Client: The target is a GNAT family acetyltransferase from Algoriphagus: MKIQTLPFDSELFGYPVAKLEVQGDWNEFEFLKKAEEFNLVYLFSNDPLDTQDPRILYLNKKVVFKKDLKEKREIDHQVKRYTKTEVLPSLYSLAFQSGAYSRFHVDTRLKQQEFEKMYTAWMDRTLDEDEILVLNDWSGMVTYSVEGEEASIGLLAVANEKRGLGLGSALIHAVEEESLKSGAEFILIPTQDTNKAACQLYQKLGYAIVDETYVYHFKNREI

The starting design is a 64-residue minibinder: MDVIERFERMNYEERREFMREIFQNDDELLQEGYRQIRDIPDPELRREFRRYFFRFYFREQMGF

The predicted pose of the binder on its target:
């Protein structure tokens, strides 16, 4: 059983955080002995875990959608590249909206603003290291990266009052076109199974699920 | 030896394998790698190492 300390999360949250990728037989007793030194442990498994300890909470199933990229298409004029050197307040707001189904948001035992800390850090990293597209009126954002033949979408949000107008599709389509120009052959979109609207949108746009992971949190102490 | 010095010498495929090694089986390399980010003097090398490190970190381990 290989429980791995997460130095970024530990520094960000201010307490010991670790992960376990469960492989083979699940042994809860062995896990609980090793987990005792951490305040928070993420559990990832390809199969559901049989858990008895109430400190272990099932959160959601991470799903990864995939689509092969095809011929060039026109980008909606409403979509533009974000070129500023700092993250505007509206982008942080959109990042938090994109995380409505995040395990850091839905785990109500997390009392030290872990969700906000994580998504702030994520948005800051994205500005420096990835690509950002926005709607002209700032009501939507999508982030992506390309490495070799693979593109990946990170954060995607459209303001609540602008949903149902095809703007999410426009943002995704723009990433597909920009990624194709950059030499990508396919694109991956991770999300949560509980985000039904996003899952339905990706399926409608021709994406199919290629990976599923069950996600649990072990939360040890209230501090 | 030096996690950053090893990374600098690697090509694209070697860097991806190196990140897998760091995140799968070696707590010591993970801690050392994270610590050394702050000490990378060359901004371009620092940005590139951060990109590989955190991309693997978020893609495989965090889930959105």
């Amino acid at each position: 059983m290989k429980i791995q300390t997460l130095p970024f999360d530990s520094e960000l949250f201010g307490y010991p955080v670790a992960k376990l990728e469960v492989q083979g037989d699940w042994n809860e007793f062995e896990f609980l002995k090793k987990a005792e030194e951490f305040n928070l442990v993420y559990l990832f498994s390809n199969d559901p875990l049989d858990t008895q300890d109430p400190r272990i909470l099932y959160l959601n199933k991470k799903v990864v959608f995939k689509k092969d990229l095809k011929e060039k298409r026109e980008i909606d004029h409403q979509v533009k590249r974000y070129t500023k050197t700092e993250v505007l307040p509206s982008l942080y707001s959109l990042a938090f909206q994109s995380g409505a189904y995040s395990r850091f948001h839905v785990d109500t035992r997390l009392k030290q603003q872990e969700f906000e800390k994580m998504y702030t850090a994520w948005m800051d990293r994205t500005l420096d290291e990835d690509e950002i597209l926005v709607l002209n009126d700032w009501s939507g954002m999508v982030t992506y990266s390309v490495e070799g033949e693979e593109a990946s979408i990170g954060l995607l949000a459209v303001a609540n009052e602008k949903r149902g107008l095809g703007l999410g599709s426009a943002l995704i389509h723009a990433v597909e076109e920009e990624s194709l120009k950059s030499g990508a052959e396919f694109i991956l979109i991770p999300t949560q199974d509980t985000n039904k609207a996003a899952c339905q949108l990706y399926q409608k746009l021709g994406y199919a699920i290629v990976d599923e992971t069950y996600v649990y949190h072990f939360k040890n102490r209230e501090i | 030896m030096d996690v950053i010095e090893r990374f600098e010498r690697m090509n694209y495929e070697e860097r991806r394998e190196f990140m897998r090694e760091i995140f799968q089986n070696d707590d010591e390399l993970l801690q050392e790698g994270y610590r050394q980010i702050r000490d990378i003097p060359d901004p371009e090398l620092r940005r590139e190492f951060r990109r590989y490190f955190f991309r693997f970190y978020f893609r495989e381990q965090m889930g959105f």

What is the site like?

Consultant: The target offers a largely hydrophobic patch around P7, F8, M118 and W122, along with acidic residues including D9, E11, E129 and E147, and basic ones such as K19 and R125. All structures and binding changes here are computed from modelled interfaces rather than measured.

Client: Binder Y34 rests against target P7, F8 and E11, hydrogen-bonding to E11. What does Y34Q do?

Consultant: The variant ranks far lower than the start, and cannot be placed reliably on the target. Glutamine can hydrogen-bond, but probably cannot replace the ring's broad packing surface.

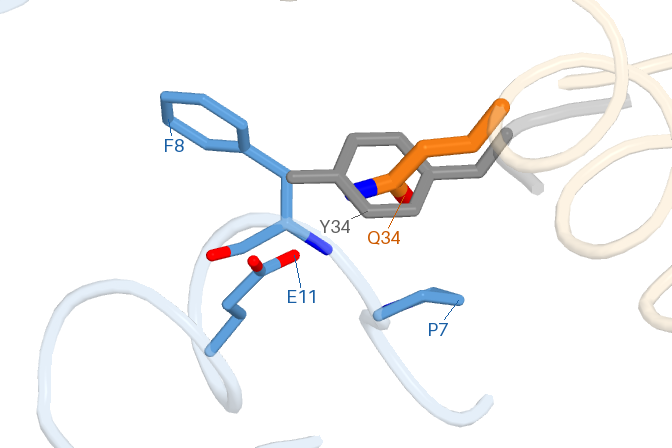
Y34Q beside target P7, F8 and E11, with the old side chain gray, the new one orange and target residues blue. Only one of the repeated predictions is pictured each time, with dashes for its possible hydrogen bonds; the text counts only contacts that most of the models share.

Client: And Y12F, where the binder's tyrosine lies against target E147?

Consultant: It is predicted to be neutral, so the start remains the current lead. The phenylalanine makes no lasting target contact, suggesting that the original one contributes little.

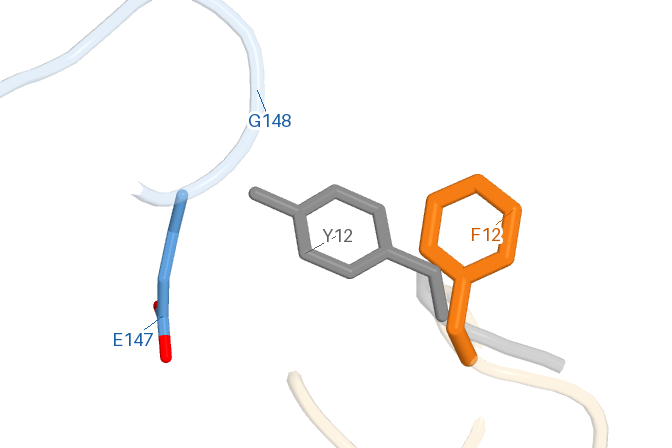
Y12F with target E147 and G148.

Client: Binder F54, in helix 4, contacts target F8 and R125. What about F54R?

Consultant: Computed binding goes down sharply, with no dependable bound arrangement. Arginine likely sacrifices aromatic packing while bringing positive charge near target R125.

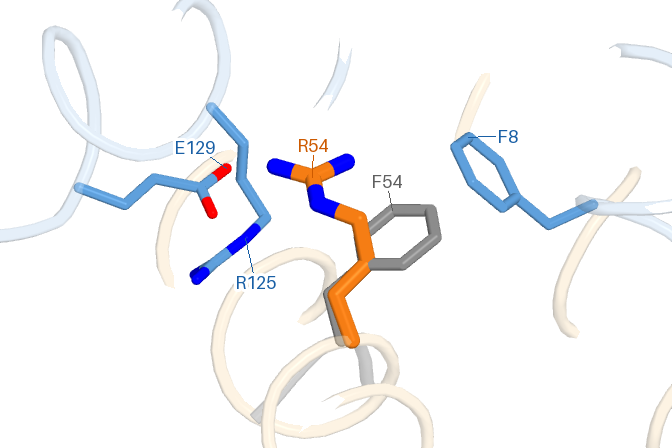
F54R laid onto the earlier design's pose, with target F8, R125 and E129.

Client: Binder R50 forms a salt bridge with target E129. How does R50H fare?

Consultant: It ranks about level with the start and is not kept. Histidine touches and hydrogen-bonds to target R125 and E129, perhaps offsetting the lost bridge.

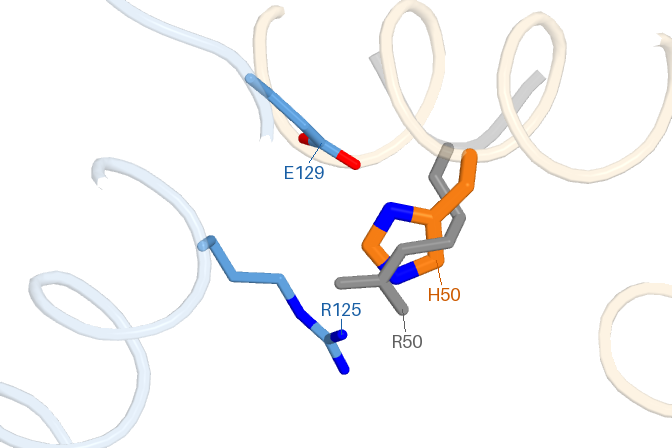
R50H with target R125 and E129.

Client: What about Q61L with F64Y? Binder Q61 touches and hydrogen-bonds to target K19, while F64 contacts target W122 and P190 and bonds to Q192 through its backbone.

Consultant: The pair ranks higher and becomes the current lead. L61 stays against target K19 and adds a backbone hydrogen bond to R103, while Y64 lies against target K62. The binder's tail may sit better, but neither change can be credited alone.

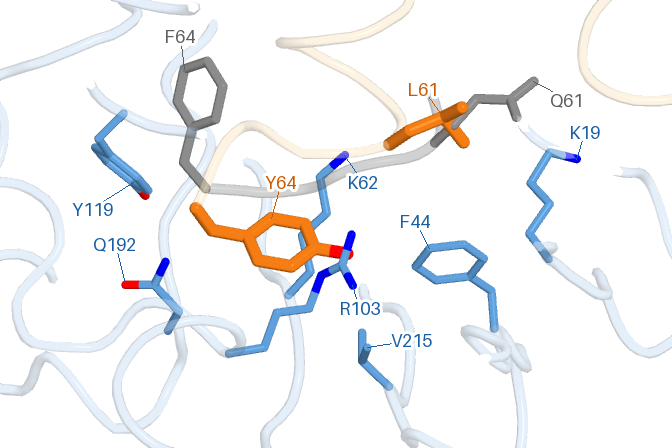
Q61L and F64Y with target K19, K62, R103 and Q192.

Client: With binder Y64 now against target K62, what does Y64V do?

Consultant: Computed binding hardly moves, so tyrosine stays. Valine meets target P190 and T191 instead, apparently an even trade.

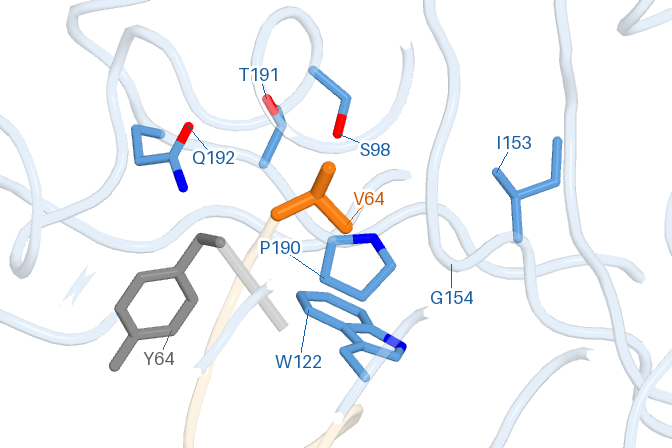
Y64V with target P190, T191 and Q192.

Client: Binder G63, in the tail, only grazes target W122. What about G63M?

Consultant: No real shift in affinity is expected, and glycine stays. Methionine reaches target F44 and K62, but losses elsewhere, including binder R55's packing against target E147, may cancel any benefit.

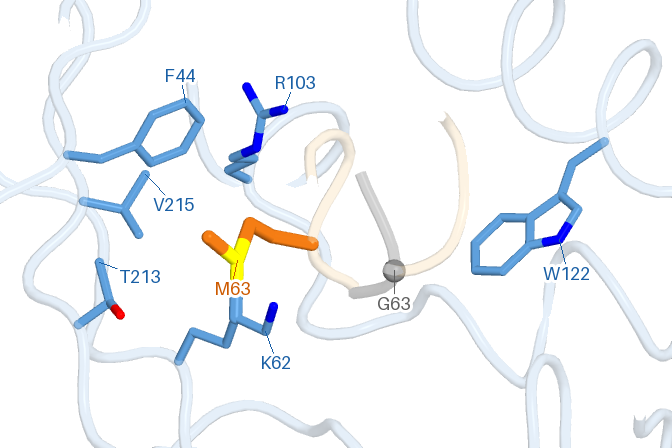
G63M with target F44, K62 and W122.

Client: And Y64A, replacing the tyrosine beside target K62 with alanine?

Consultant: This is predicted to be strongly beneficial, and the current lead now carries Q61L and A64. The alanine's backbone hydrogen-bonds to target Q192. Elsewhere, binder R16, Y57 and R59 gain contacts with target E147, M118 and S145, respectively. The starting phenylalanine also makes the Q192 bond, so the likelier advantage is that a very small residue lets the surrounding interface settle.

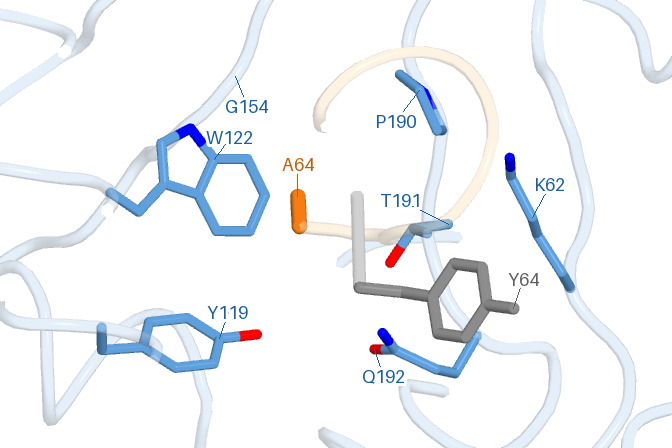
Y64A with target K62, P190 and Q192.

Client: Binder R50 now lies against the like-charged target R125, and F58 contacts target F8, W122 and R125. What about R50K with F58A?

Consultant: The variant ranks far below the current lead. K50 forms salt bridges with target D128 and E129, but A58 retains only target W122. Losing the ring is the probable cause, though the pairing prevents a firm assignment.

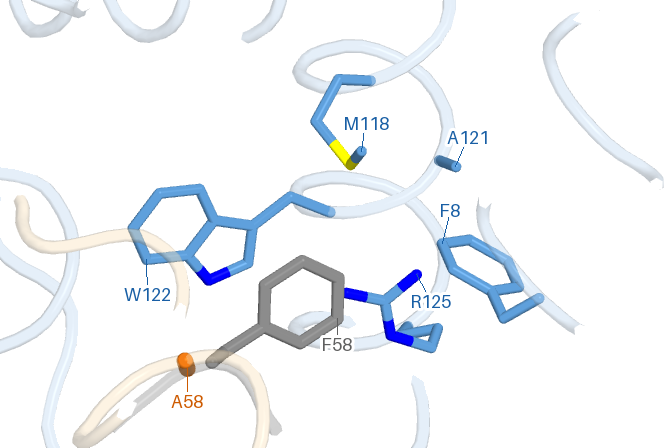
F58A with target F8, W122 and R125.

Client: Binder Y57 sits against target F8, D9 and M118, hydrogen-bonding to D9. How does Y57K do?

Consultant: It is expected to reduce affinity greatly. Lysine keeps target F8 and forms a salt bridge with D9, but loses M118. A charge pair seems a poor substitute for the ring's packing.

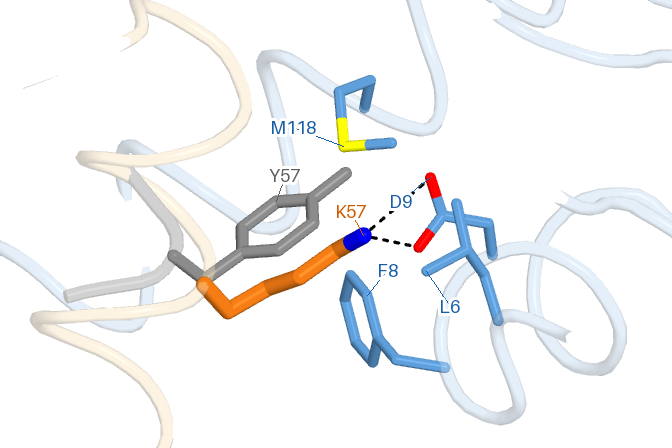
Y57K with target L6, F8, D9 and M118.

Client: What of D27S with M62G? Binder D27 touches target Q4 and hydrogen-bonds to T5's backbone, while binder M62 nestles among target F104, M118, Y119 and W122.

Consultant: Together they are predicted to be strongly deleterious. S27 keeps target Q4 without the T5 bond, and G62 makes only a backbone hydrogen bond to target Q192. Vacating the hydrophobic cluster plausibly hurts, although D27S may contribute.

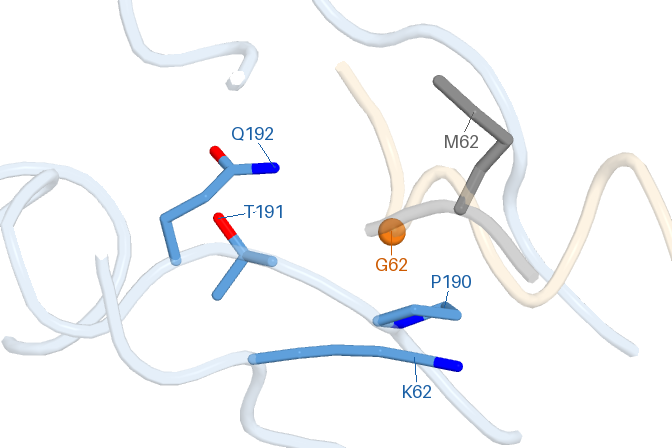
M62G, with the old binder laid onto the new pose, beside target K62, P190, T191 and Q192.

Client: Back at binder Y57, against target F8, D9 and M118, what does Y57R give?

Consultant: Computed binding goes down. Arginine pairs with target D9 and touches L6, but loses F8 and M118. As with lysine, matching the charge apparently cannot repay the lost aromatic contact.

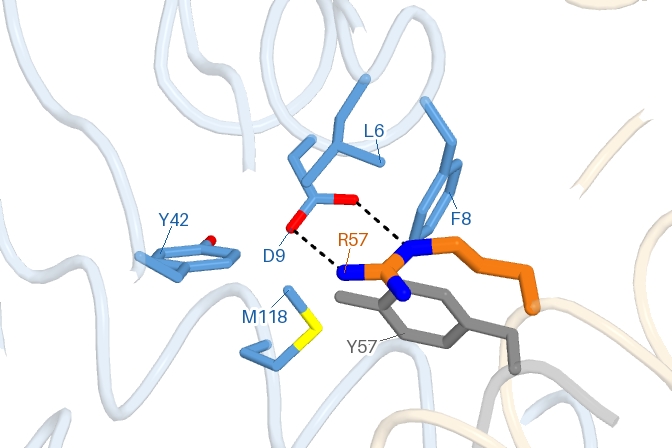
Y57R with target L6, F8, D9 and M118.

Client: Binder R47 skims target D128 and E129, and R50 lies against target R125. What about R47A with R50V?

Consultant: The ranking is essentially unchanged, and neither change is kept. A47 has no persistent contact, and V50 only brushes target R125 and E129. Both binder arginines appear dispensable.

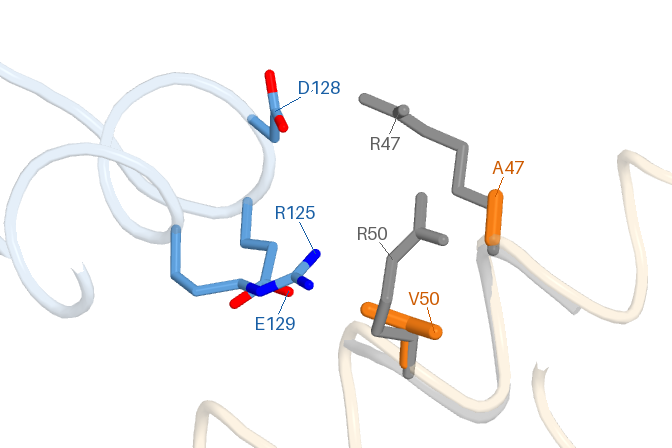
R47A and R50V with target R125, D128 and E129.

Client: And D27S with R47K, given binder D27's contacts with target Q4 and T5, and R47's light touch on target D128 and E129?

Consultant: This variant ranks far lower. Yet S27 preserves both contacts, and K47 still grazes target D128, so the local contacts do not explain the drop. Binder R59 loses contacts with target S145 and E147, which may matter. D27S is suspect, but never appears alone.

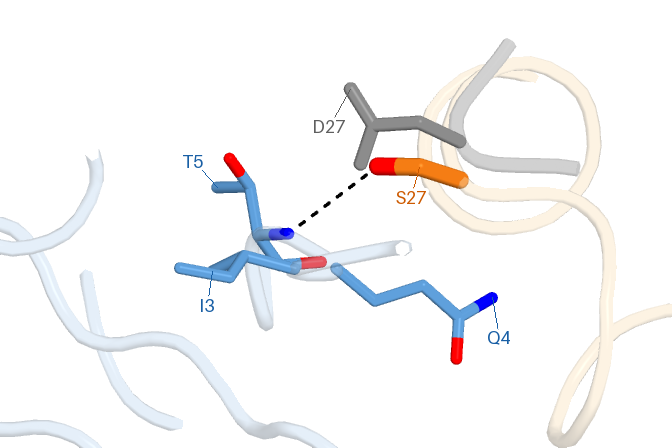
D27S with target I3, Q4 and T5.

Client: Binder R51 leans on target E129, and Y57 on target F8, D9 and M118. How does R51K with Y57K fare?

Consultant: The pair is expected to reduce affinity. K51 scarcely reaches target E129, while K57 again contacts target F8 and pairs with D9. Losing the tyrosine probably dominates, though the contacts leave unclear why the drop is milder than for Y57K alone.

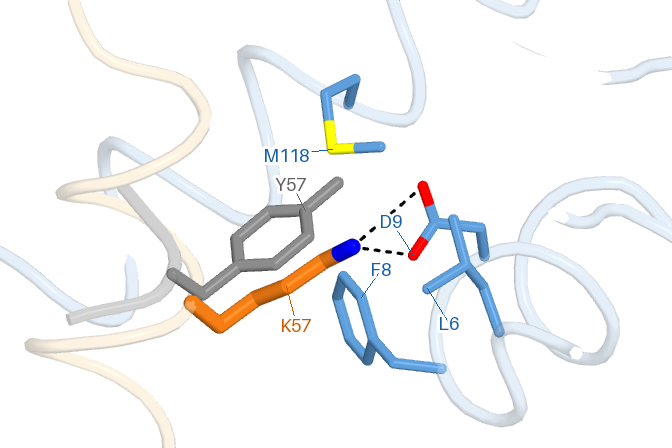
Y57K beside target L6, F8, D9 and M118.

Client: What about Q31M with R59V? Binder Q31 touches target P7 and hydrogen-bonds to T5's backbone. Binder R59 forms salt bridges with target E147 and E150, hydrogen-bonds to S145 and K62, and touches S152.

Consultant: Computed binding goes down steeply. M31 keeps only target P7, and V59 touches only target P190. Dismantling the arginine's polar network is the likely cost, though Q31M's share is unknown.

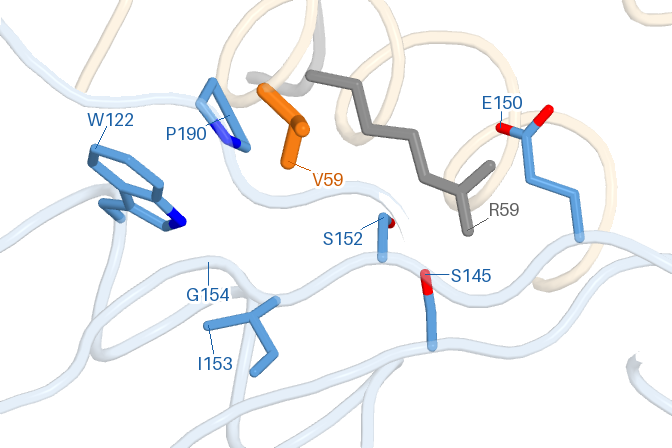
R59V with target S145, E150, S152 and P190.

Client: Which design is best overall?

Consultant: The one carrying Q61L and F64A relative to the start. It ranks far higher than the starting design, with a confidently predicted interface: MDVIERFERMNYEERREFMREIFQNDDELLQEGYRQIRDIPDPELRREFRRYFFRFYFRELMGA

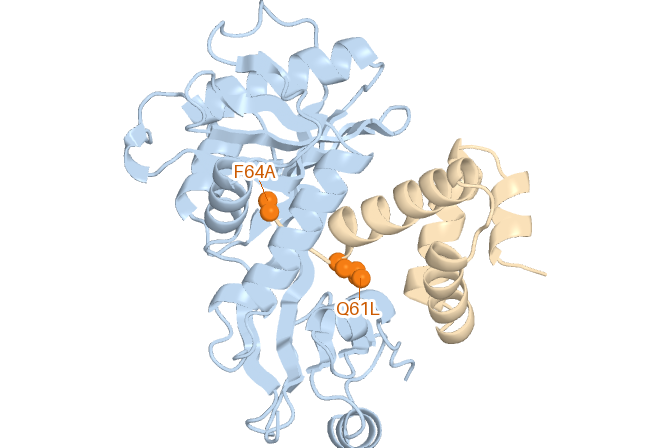
The whole final complex, with the target pale blue, the binder pale orange and side chains that differ from the start as orange spheres.

Client: So what does this target want from a binder?

Consultant: The predictions favor aromatic side chains around target F8: binder Y34, F54, Y57 and probably F58, with the tyrosines also hydrogen-bonding to target E11 and D9. Paired changes suggest, less firmly, keeping hydrophobic M62 in the target's F104, M118, Y119 and W122 cluster, positive R59 beside target E147 and E150, and D27 near target Q4 and T5.

In the binder's tail, they favor alanine over valine or tyrosine at 64, alongside leucine at 61, whose separate contribution is unknown. Binder positions 12, 47, 50 and 63 appear more tolerant. Above all, the predictions argue against shrinking the large packing residues or trading their rings for charged side chains, even where a new salt bridge forms.